# Mutational analysis of a minibinder against a Cytophagales stress responsive protein

The target was a stress responsive protein from Cytophagales.

Target sequence, possibly one domain of the protein: MNKRRSFFNKSLLSLAGLSLMPTILKATQKDKVINGRFIHMVFFWLKPETDIADFQRATENFLMQVPEIVNYHLGEPAGTPREVVNNTYSVSLVVTFASKEDQDIYQKHQAHLKYIEENKDKWTDVKIFDSWGKED

Starting binder sequence: QIDIEDLSEEELKQVKLEAMAQYYDFYQENPEGSPEEFYKYLEKFFKRKGLSKEILDKMHNEVVAMGGNVHQ

All structures and effects on binding were predicted by computation, and none was measured experimentally.

## 1. K13Y/K16L/Y24F

The first round combined K13Y/K16L/Y24F in the binder's first helix, and the variant scored far below the starting design, which remained the baseline. Binder Lys13 had only grazed target Glu118, whereas binder Lys16 had formed a salt bridge with target Glu117. Binder Tyr24 had rested against the target's Asp104, Gln107 and Lys108 and hydrogen bonded to Asp104. The variant could not be placed reliably on the target. Losing the Lys16 charge or the Tyr24 hydroxyl may have been responsible, but the three mutations were not separated.

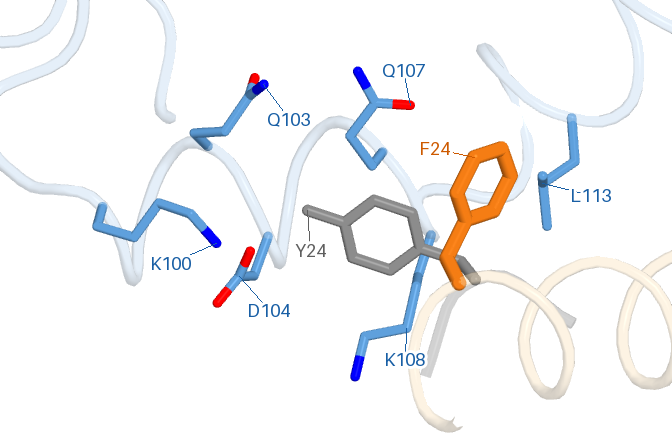
Y24F is laid onto the earlier design's pose near target Asp104, Gln107 and Lys108, with the old side chain in gray, the new one in orange and target residues in blue. The close-ups each come from a single predicted structure, whose polar contacts are dashed; the discussion ignores those that don't recur across predictions.

## 2. K13L

With K13L alone, predicted affinity increased, and this variant became the baseline. The lysine's marginal contact with target Glu118 gave way to an equally marginal one between the leucine and target Glu117. Elsewhere, binder Lys16 came near the like charge of target Lys120, and binder Asn69 stopped packing against that residue. These contacts did not explain the gain, although leucine's high helix propensity may have contributed.

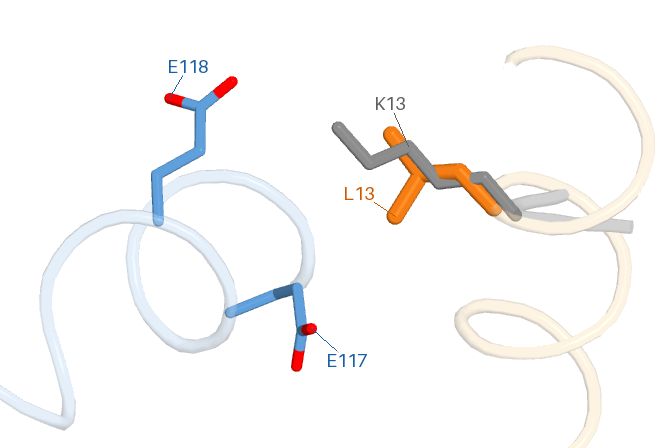
K13L is shown beside target Glu117 and Glu118.

## 3. Y24D

Y24D made predicted binding much weaker and was discarded. No dependable binding mode emerged for the variant. Aspartate is too short to cover the surface that the tyrosine ring had occupied on target Asp104, Gln107 and Lys108, and it would bring a negative charge toward Asp104. Both effects probably counted against it.

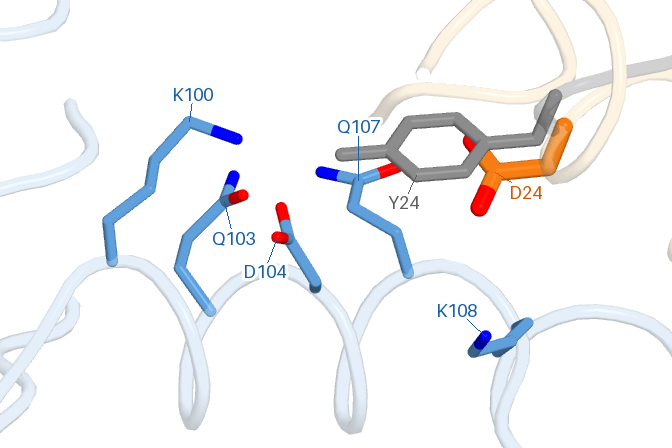
Y24D appears with target Gln103, Asp104, Gln107 and Lys108.

## 4. L17I

The first-helix mutation L17I scored below the baseline and was not kept. Isoleucine touched the same target residues as leucine, namely Gln110, Leu113 and Lys114, and binder Tyr24 even gained a hydrogen bond to target Gln103. The cost may instead have come from isoleucine's branching next to the backbone, which suits a helix less well and changes the shape presented to the target.

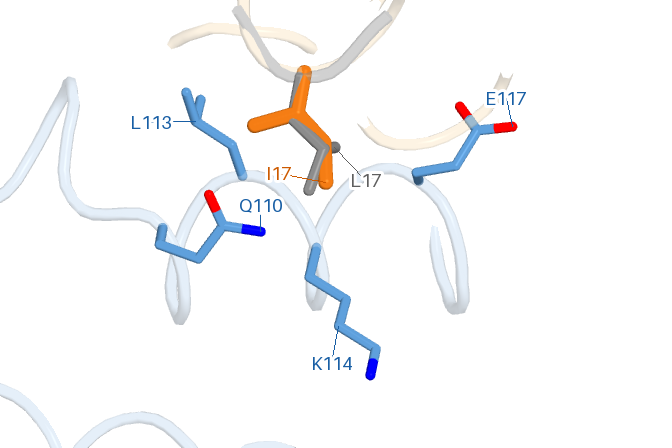
L17I is drawn among target Gln110, Leu113, Lys114 and Glu117.

## 5. L13Q

Predicted affinity decreased with L13Q, so the binder retained Leu13. Glutamine formed a hydrogen bond to target Glu117, which leucine had only brushed, and binder Lys16 was no longer close to target Lys120. Both changes looked favorable, leaving the result unexplained by contacts. An exposed hydrogen bond competes with water, however, and may have been worth little here.

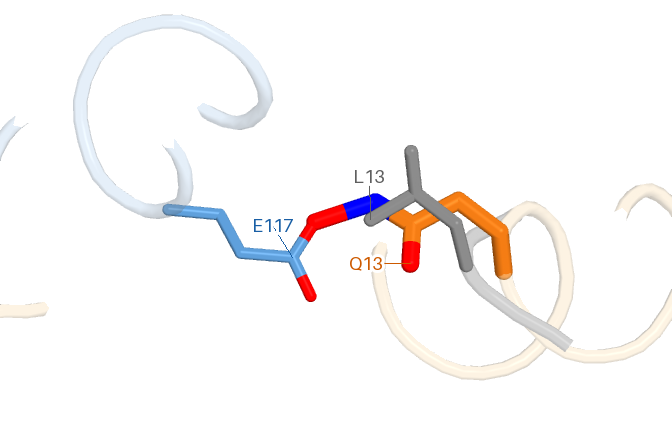
L13Q is shown next to target Glu117.

## 6. M66E

In the binder's third helix, M66E gave weaker predicted binding and was set aside. Methionine had lain against target Lys120. Glutamate preserved that contact but brought its negative charge close to target Glu117. Although an acid might seem a natural partner for the lysine, repulsion from the neighboring glutamate probably outweighed any attraction.

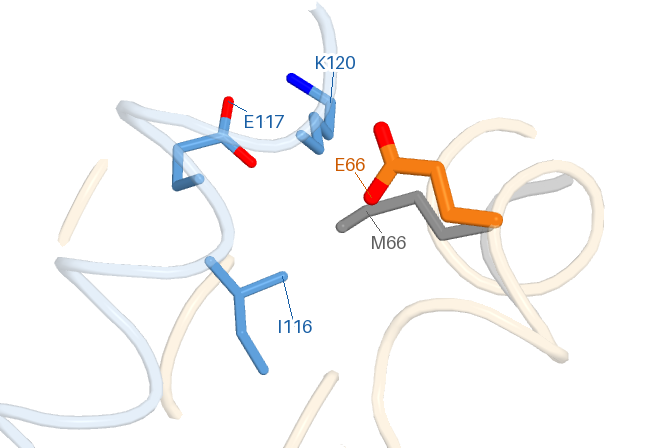
M66E appears alongside target Ile116, Glu117 and Lys120.

## 7. D25K

The charge reversal D25K caused a large decrease in predicted affinity, and the baseline stood. Binder Asp25, in the first helix, had packed against target Lys108 and formed a salt bridge with it. The variant's position on the target was uncertain, but the likely explanation was that an attractive pair had been replaced by two positive charges.

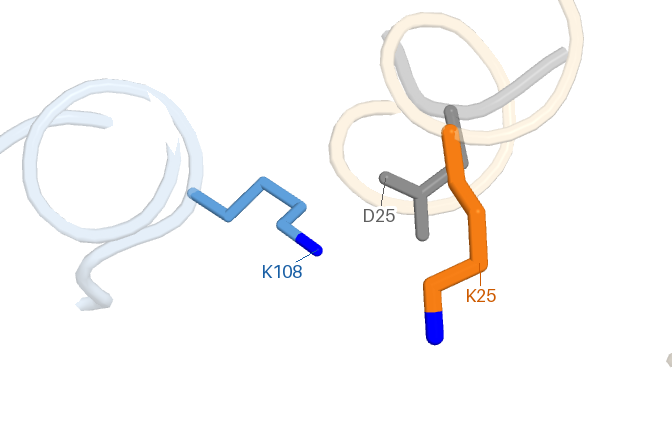
D25K is laid onto the earlier design's pose beside target Lys108.

## 8. Q28N

Q28N scored about level with the baseline and was not adopted. At this first-helix position, both glutamine and asparagine made only glancing contact with target Lys100 and Asp104. Shortening the side chain while keeping its amide apparently mattered little at the edge of the interface.

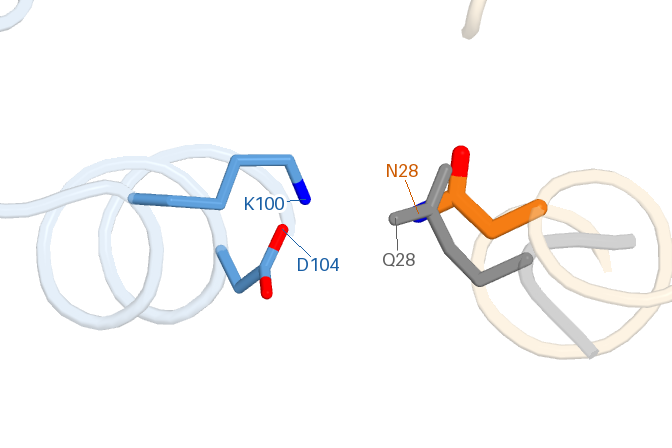
Q28N is shown with target Lys100 and Asp104.

## 9. M20I/Y24Q/Q28Y

For M20I/Y24Q/Q28Y, predicted binding was far weaker, and none of the mutations was retained. In the baseline, binder Met20 had packed against target Leu113 and Ile116, binder Tyr24 had covered target Asp104, Gln107 and Lys108, and binder Gln28 had been peripheral. No reliable complex was obtained for the variant. Removal of the tyrosine was a plausible cause in light of round 3, though the other mutations could also have contributed.

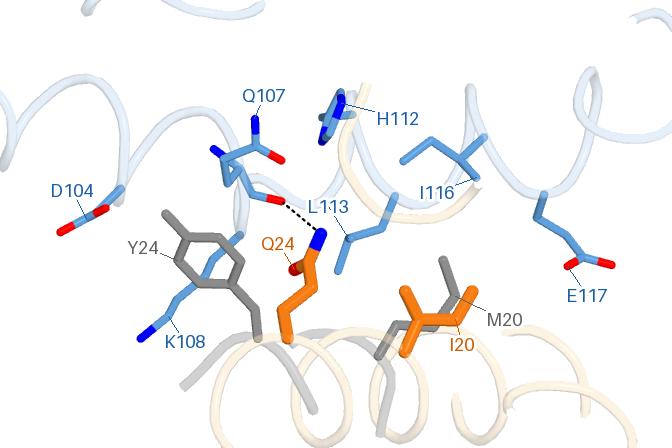
Y24Q and M20I are drawn with target Asp104, Gln107, Lys108, Leu113 and Ile116.

## 10. A21E

A21E lowered predicted affinity, and alanine stayed at this first-helix position. Both side chains lay against target Lys108, but glutamate made no salt bridge to it. With binder Asp25 already paired to that lysine, a second acid may have added bulk without a useful charge interaction.

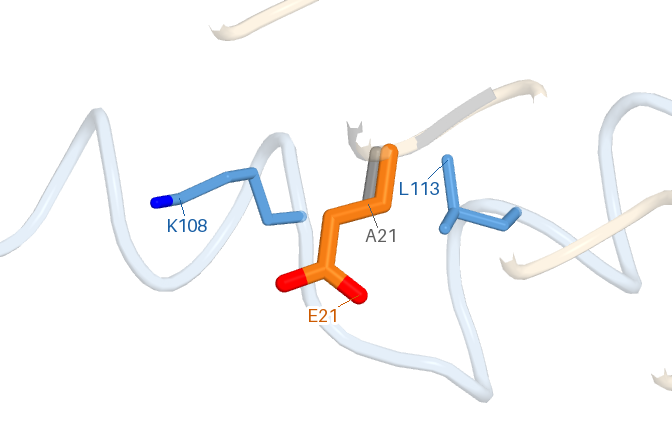
A21E appears near target Lys108 and Leu113.

## 11. E18D/V70I/H71F

The combination E18D/V70I/H71F scored above the baseline, and all three mutations were carried forward. Binder position 18, in the first helix, had no persistent target contact with either acid. In the binder's terminal loop, Ile70 packed against target Ile116 as valine had. Binder His71 had only skimmed target Gln107 and Ile116, whereas Phe71 settled against target Leu113 and Ile116.

Binder Tyr24 also gained a hydrogen bond to target Gln103, while binder Leu17 lost contact with target Gln110. Better coverage of the hydrophobic patch by phenylalanine was one reasonable interpretation, but the gain could not be assigned to any single mutation.

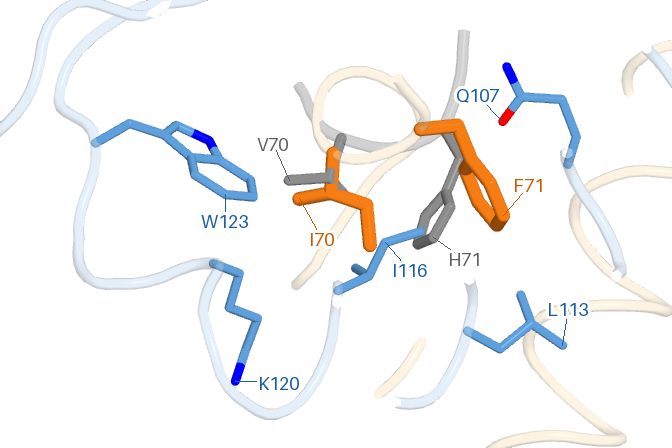
H71F and V70I are shown with target Gln107, Leu113, Ile116 and Trp123.

## 12. A21L

Predicted binding was weaker with A21L, which was dropped. Leucine still touched target Lys108, but binder Asp25 no longer packed against that lysine, and binder Tyr24 lost its hydrogen bond to target Gln103. Together with A21E, this suggested that position 21 had little room for a larger side chain, whether charged or hydrophobic.

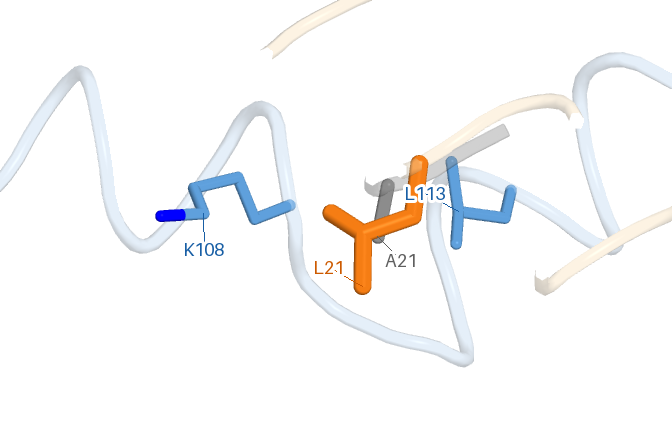
A21L is drawn beside target Lys108 and Leu113.

## 13. L13K/I70V/F71H

L13K/I70V/F71H restored three starting residues and scored below the baseline, which was kept. Binder Lys13 formed a salt bridge with target Glu118, and binder Gln72 gained a backbone hydrogen bond to target Gln107. However, the loop's packing at positions 70 and 71 faded: Val70 made only light contact with target Gln107 and Ile116, and His71 with target Gln107 and Ile128. The new polar contacts apparently did not compensate for the hydrophobic residues removed. Since binder Asp18 was still present, that residue alone was not enough to sustain the baseline's standing.

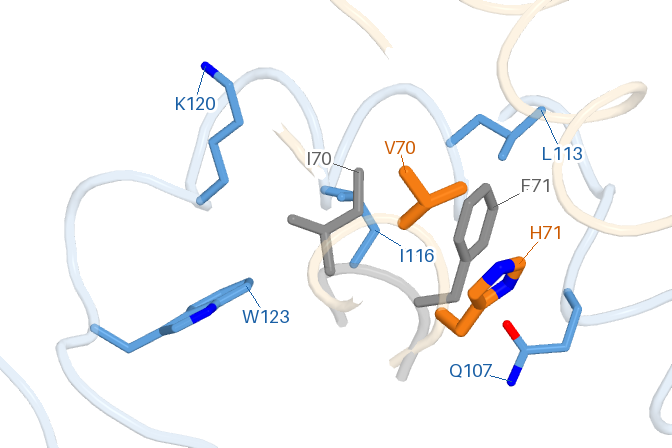
F71H and I70V appear with target Gln107, Leu113, Ile116 and Trp123.

## 14. M20F/I70L/Q72M

A decrease in predicted affinity followed M20F/I70L/Q72M, leaving the baseline unchanged. Binder Phe20 kept methionine's contact with target Leu113 but lost the one with Ile116, and binder Leu70 only grazed target Gln107 and Ile116. At the binder's last position, Gln72 had packed against target Val42, Phe44 and Trp123. Methionine exchanged the Val42 contact for target Val126 and preserved the backbone hydrogen bonds to target Tyr106 and His112. Poorer coverage of Ile116 may have caused the decline, although no mutation was isolated.

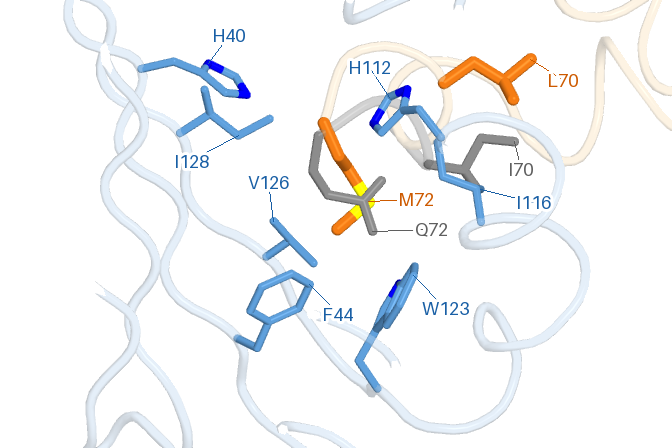
Q72M and I70L are shown among target Phe44, His112, Ile116, Trp123 and Val126.

## 15. M66L

M66L left predicted affinity essentially unchanged, and the baseline kept methionine. Leucine rested against target Lys120 just as methionine had. Set beside M66E, the result suggested that this position tolerated a change of shape more readily than a negative charge.

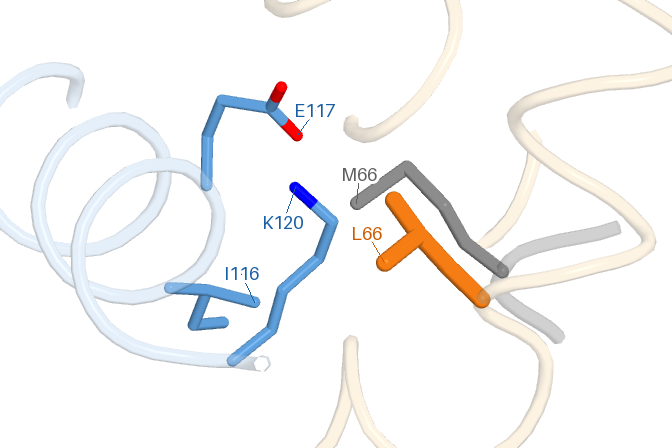
M66L is drawn with target Ile116, Glu117 and Lys120.

## 16. Q72V

Q72V strengthened predicted binding and entered the baseline. Valine retained glutamine's contacts with target Val42, Phe44 and Trp123 and added Ile116 and Val126. Its backbone hydrogen bonds went to target His40 and Tyr106, where glutamine's had gone to Tyr106 and His112. Binder Phe71 also gained a backbone hydrogen bond to target His40, and binder Gln28 a hydrogen bond to target Lys100. A compact nonpolar side chain probably suited this hydrophobic pocket, formed by the target's strands and an adjacent helix, while letting the loop backbone reach its polar partners.

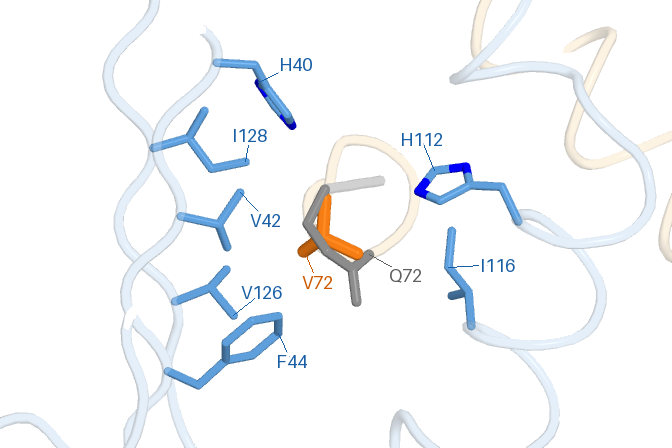
Q72V appears among target His40, Val42, Phe44, Ile116 and Val126.

## 17. V72I

The V72I variant scored below the baseline, so valine was retained. Isoleucine still contacted target Phe44, Trp123 and Val126 but lost Val42 and Ile116. It made backbone hydrogen bonds to target His40, Tyr106 and His112, while binder Phe71 lost its bond to His40. One additional carbon seemed to alter how the loop was seated, implying that fit mattered as well as hydrophobicity.

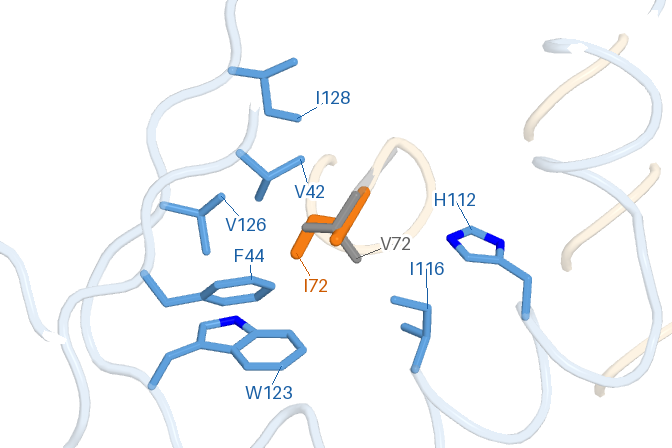
V72I is shown with target Val42, Phe44, Ile116, Trp123 and Val126.

## 18. K16M/M66W/V72Q

With K16M/M66W/V72Q, predicted affinity decreased sharply, and the variant was rejected. Its binding mode could not be assigned with confidence. The mutations removed the charge that paired binder Lys16 with target Glu117, put a bulky ring where binder Met66 had met target Lys120, and returned a polar side chain to the pocket position. Earlier designs had been placed on the target with Gln72, so that reversion alone seemed unlikely to explain so large a loss.

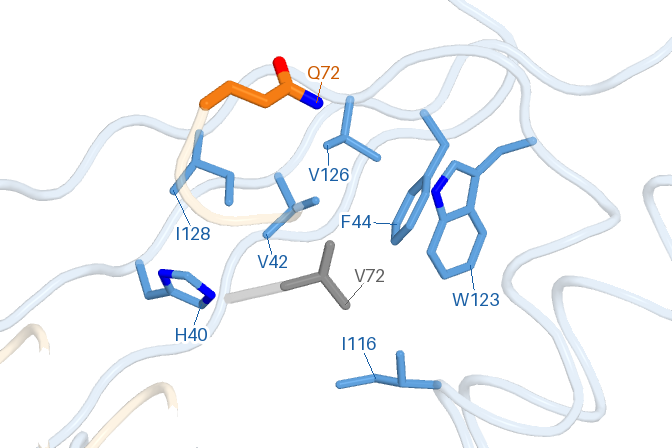
V72Q is laid onto the earlier design's pose near target Val42, Phe44, Trp123 and Val126.

## The final design and the preferences of the target

The best design was the baseline established in round 16. It carried K13L/E18D/V70I/H71F/Q72V, scored far above the starting design and had a confidently predicted interface.

Final binder sequence: QIDIEDLSEEELLQVKLDAMAQYYDFYQENPEGSPEEFYKYLEKFFKRKGLSKEILDKMHNEVVAMGGNIFV

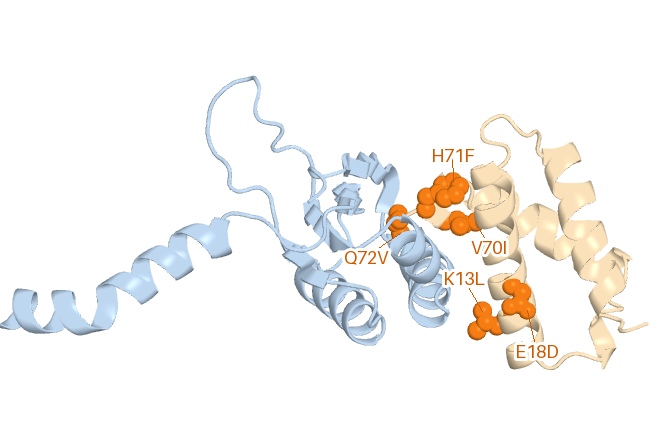
The whole final complex is shown with the target in pale blue, the binder in pale orange and the side chains that differ from the start as orange spheres.

The predictions favored a binder that laid one helix along the target's helical surface and placed its terminal loop in the neighboring pocket. On that helix, they favored Tyr24 against target Asp104, Gln107 and Lys108, with hydrogen bonds to Gln103 and Asp104, and an acid at position 25 to pair with target Lys108. Binder Leu17 and Met20 supplied nonpolar packing around target Leu113, while position 21 did best as a small alanine. Leucine was preferred to lysine or glutamine at position 13 and packed against target Glu117 in the final model. Binder Lys16 formed a salt bridge to the same glutamate, although its contribution was never tested alone.

Toward the binder's C-terminus, the predictions favored methionine or leucine at position 66 against target Lys120, and valine at position 72 in the pocket lined by target Val42, Phe44, Ile116, Trp123 and Val126. Binder Asn69 contacted and hydrogen bonded to that tryptophan. Binder Ile70 and Phe71 were supported only as parts of combined changes, and their earlier packing was not evident in the final model, where Phe71 made backbone hydrogen bonds to target His40 and Gln107.

The predictions disfavored replacing binder Tyr24, reversing the charge at position 25, enlarging Ala21, placing an acid at position 66, and using isoleucine at position 17 or 72. Extra polar contacts at the rim of the interface did not reliably improve predicted binding, whereas a compact hydrophobic side chain matched to the pocket was favored.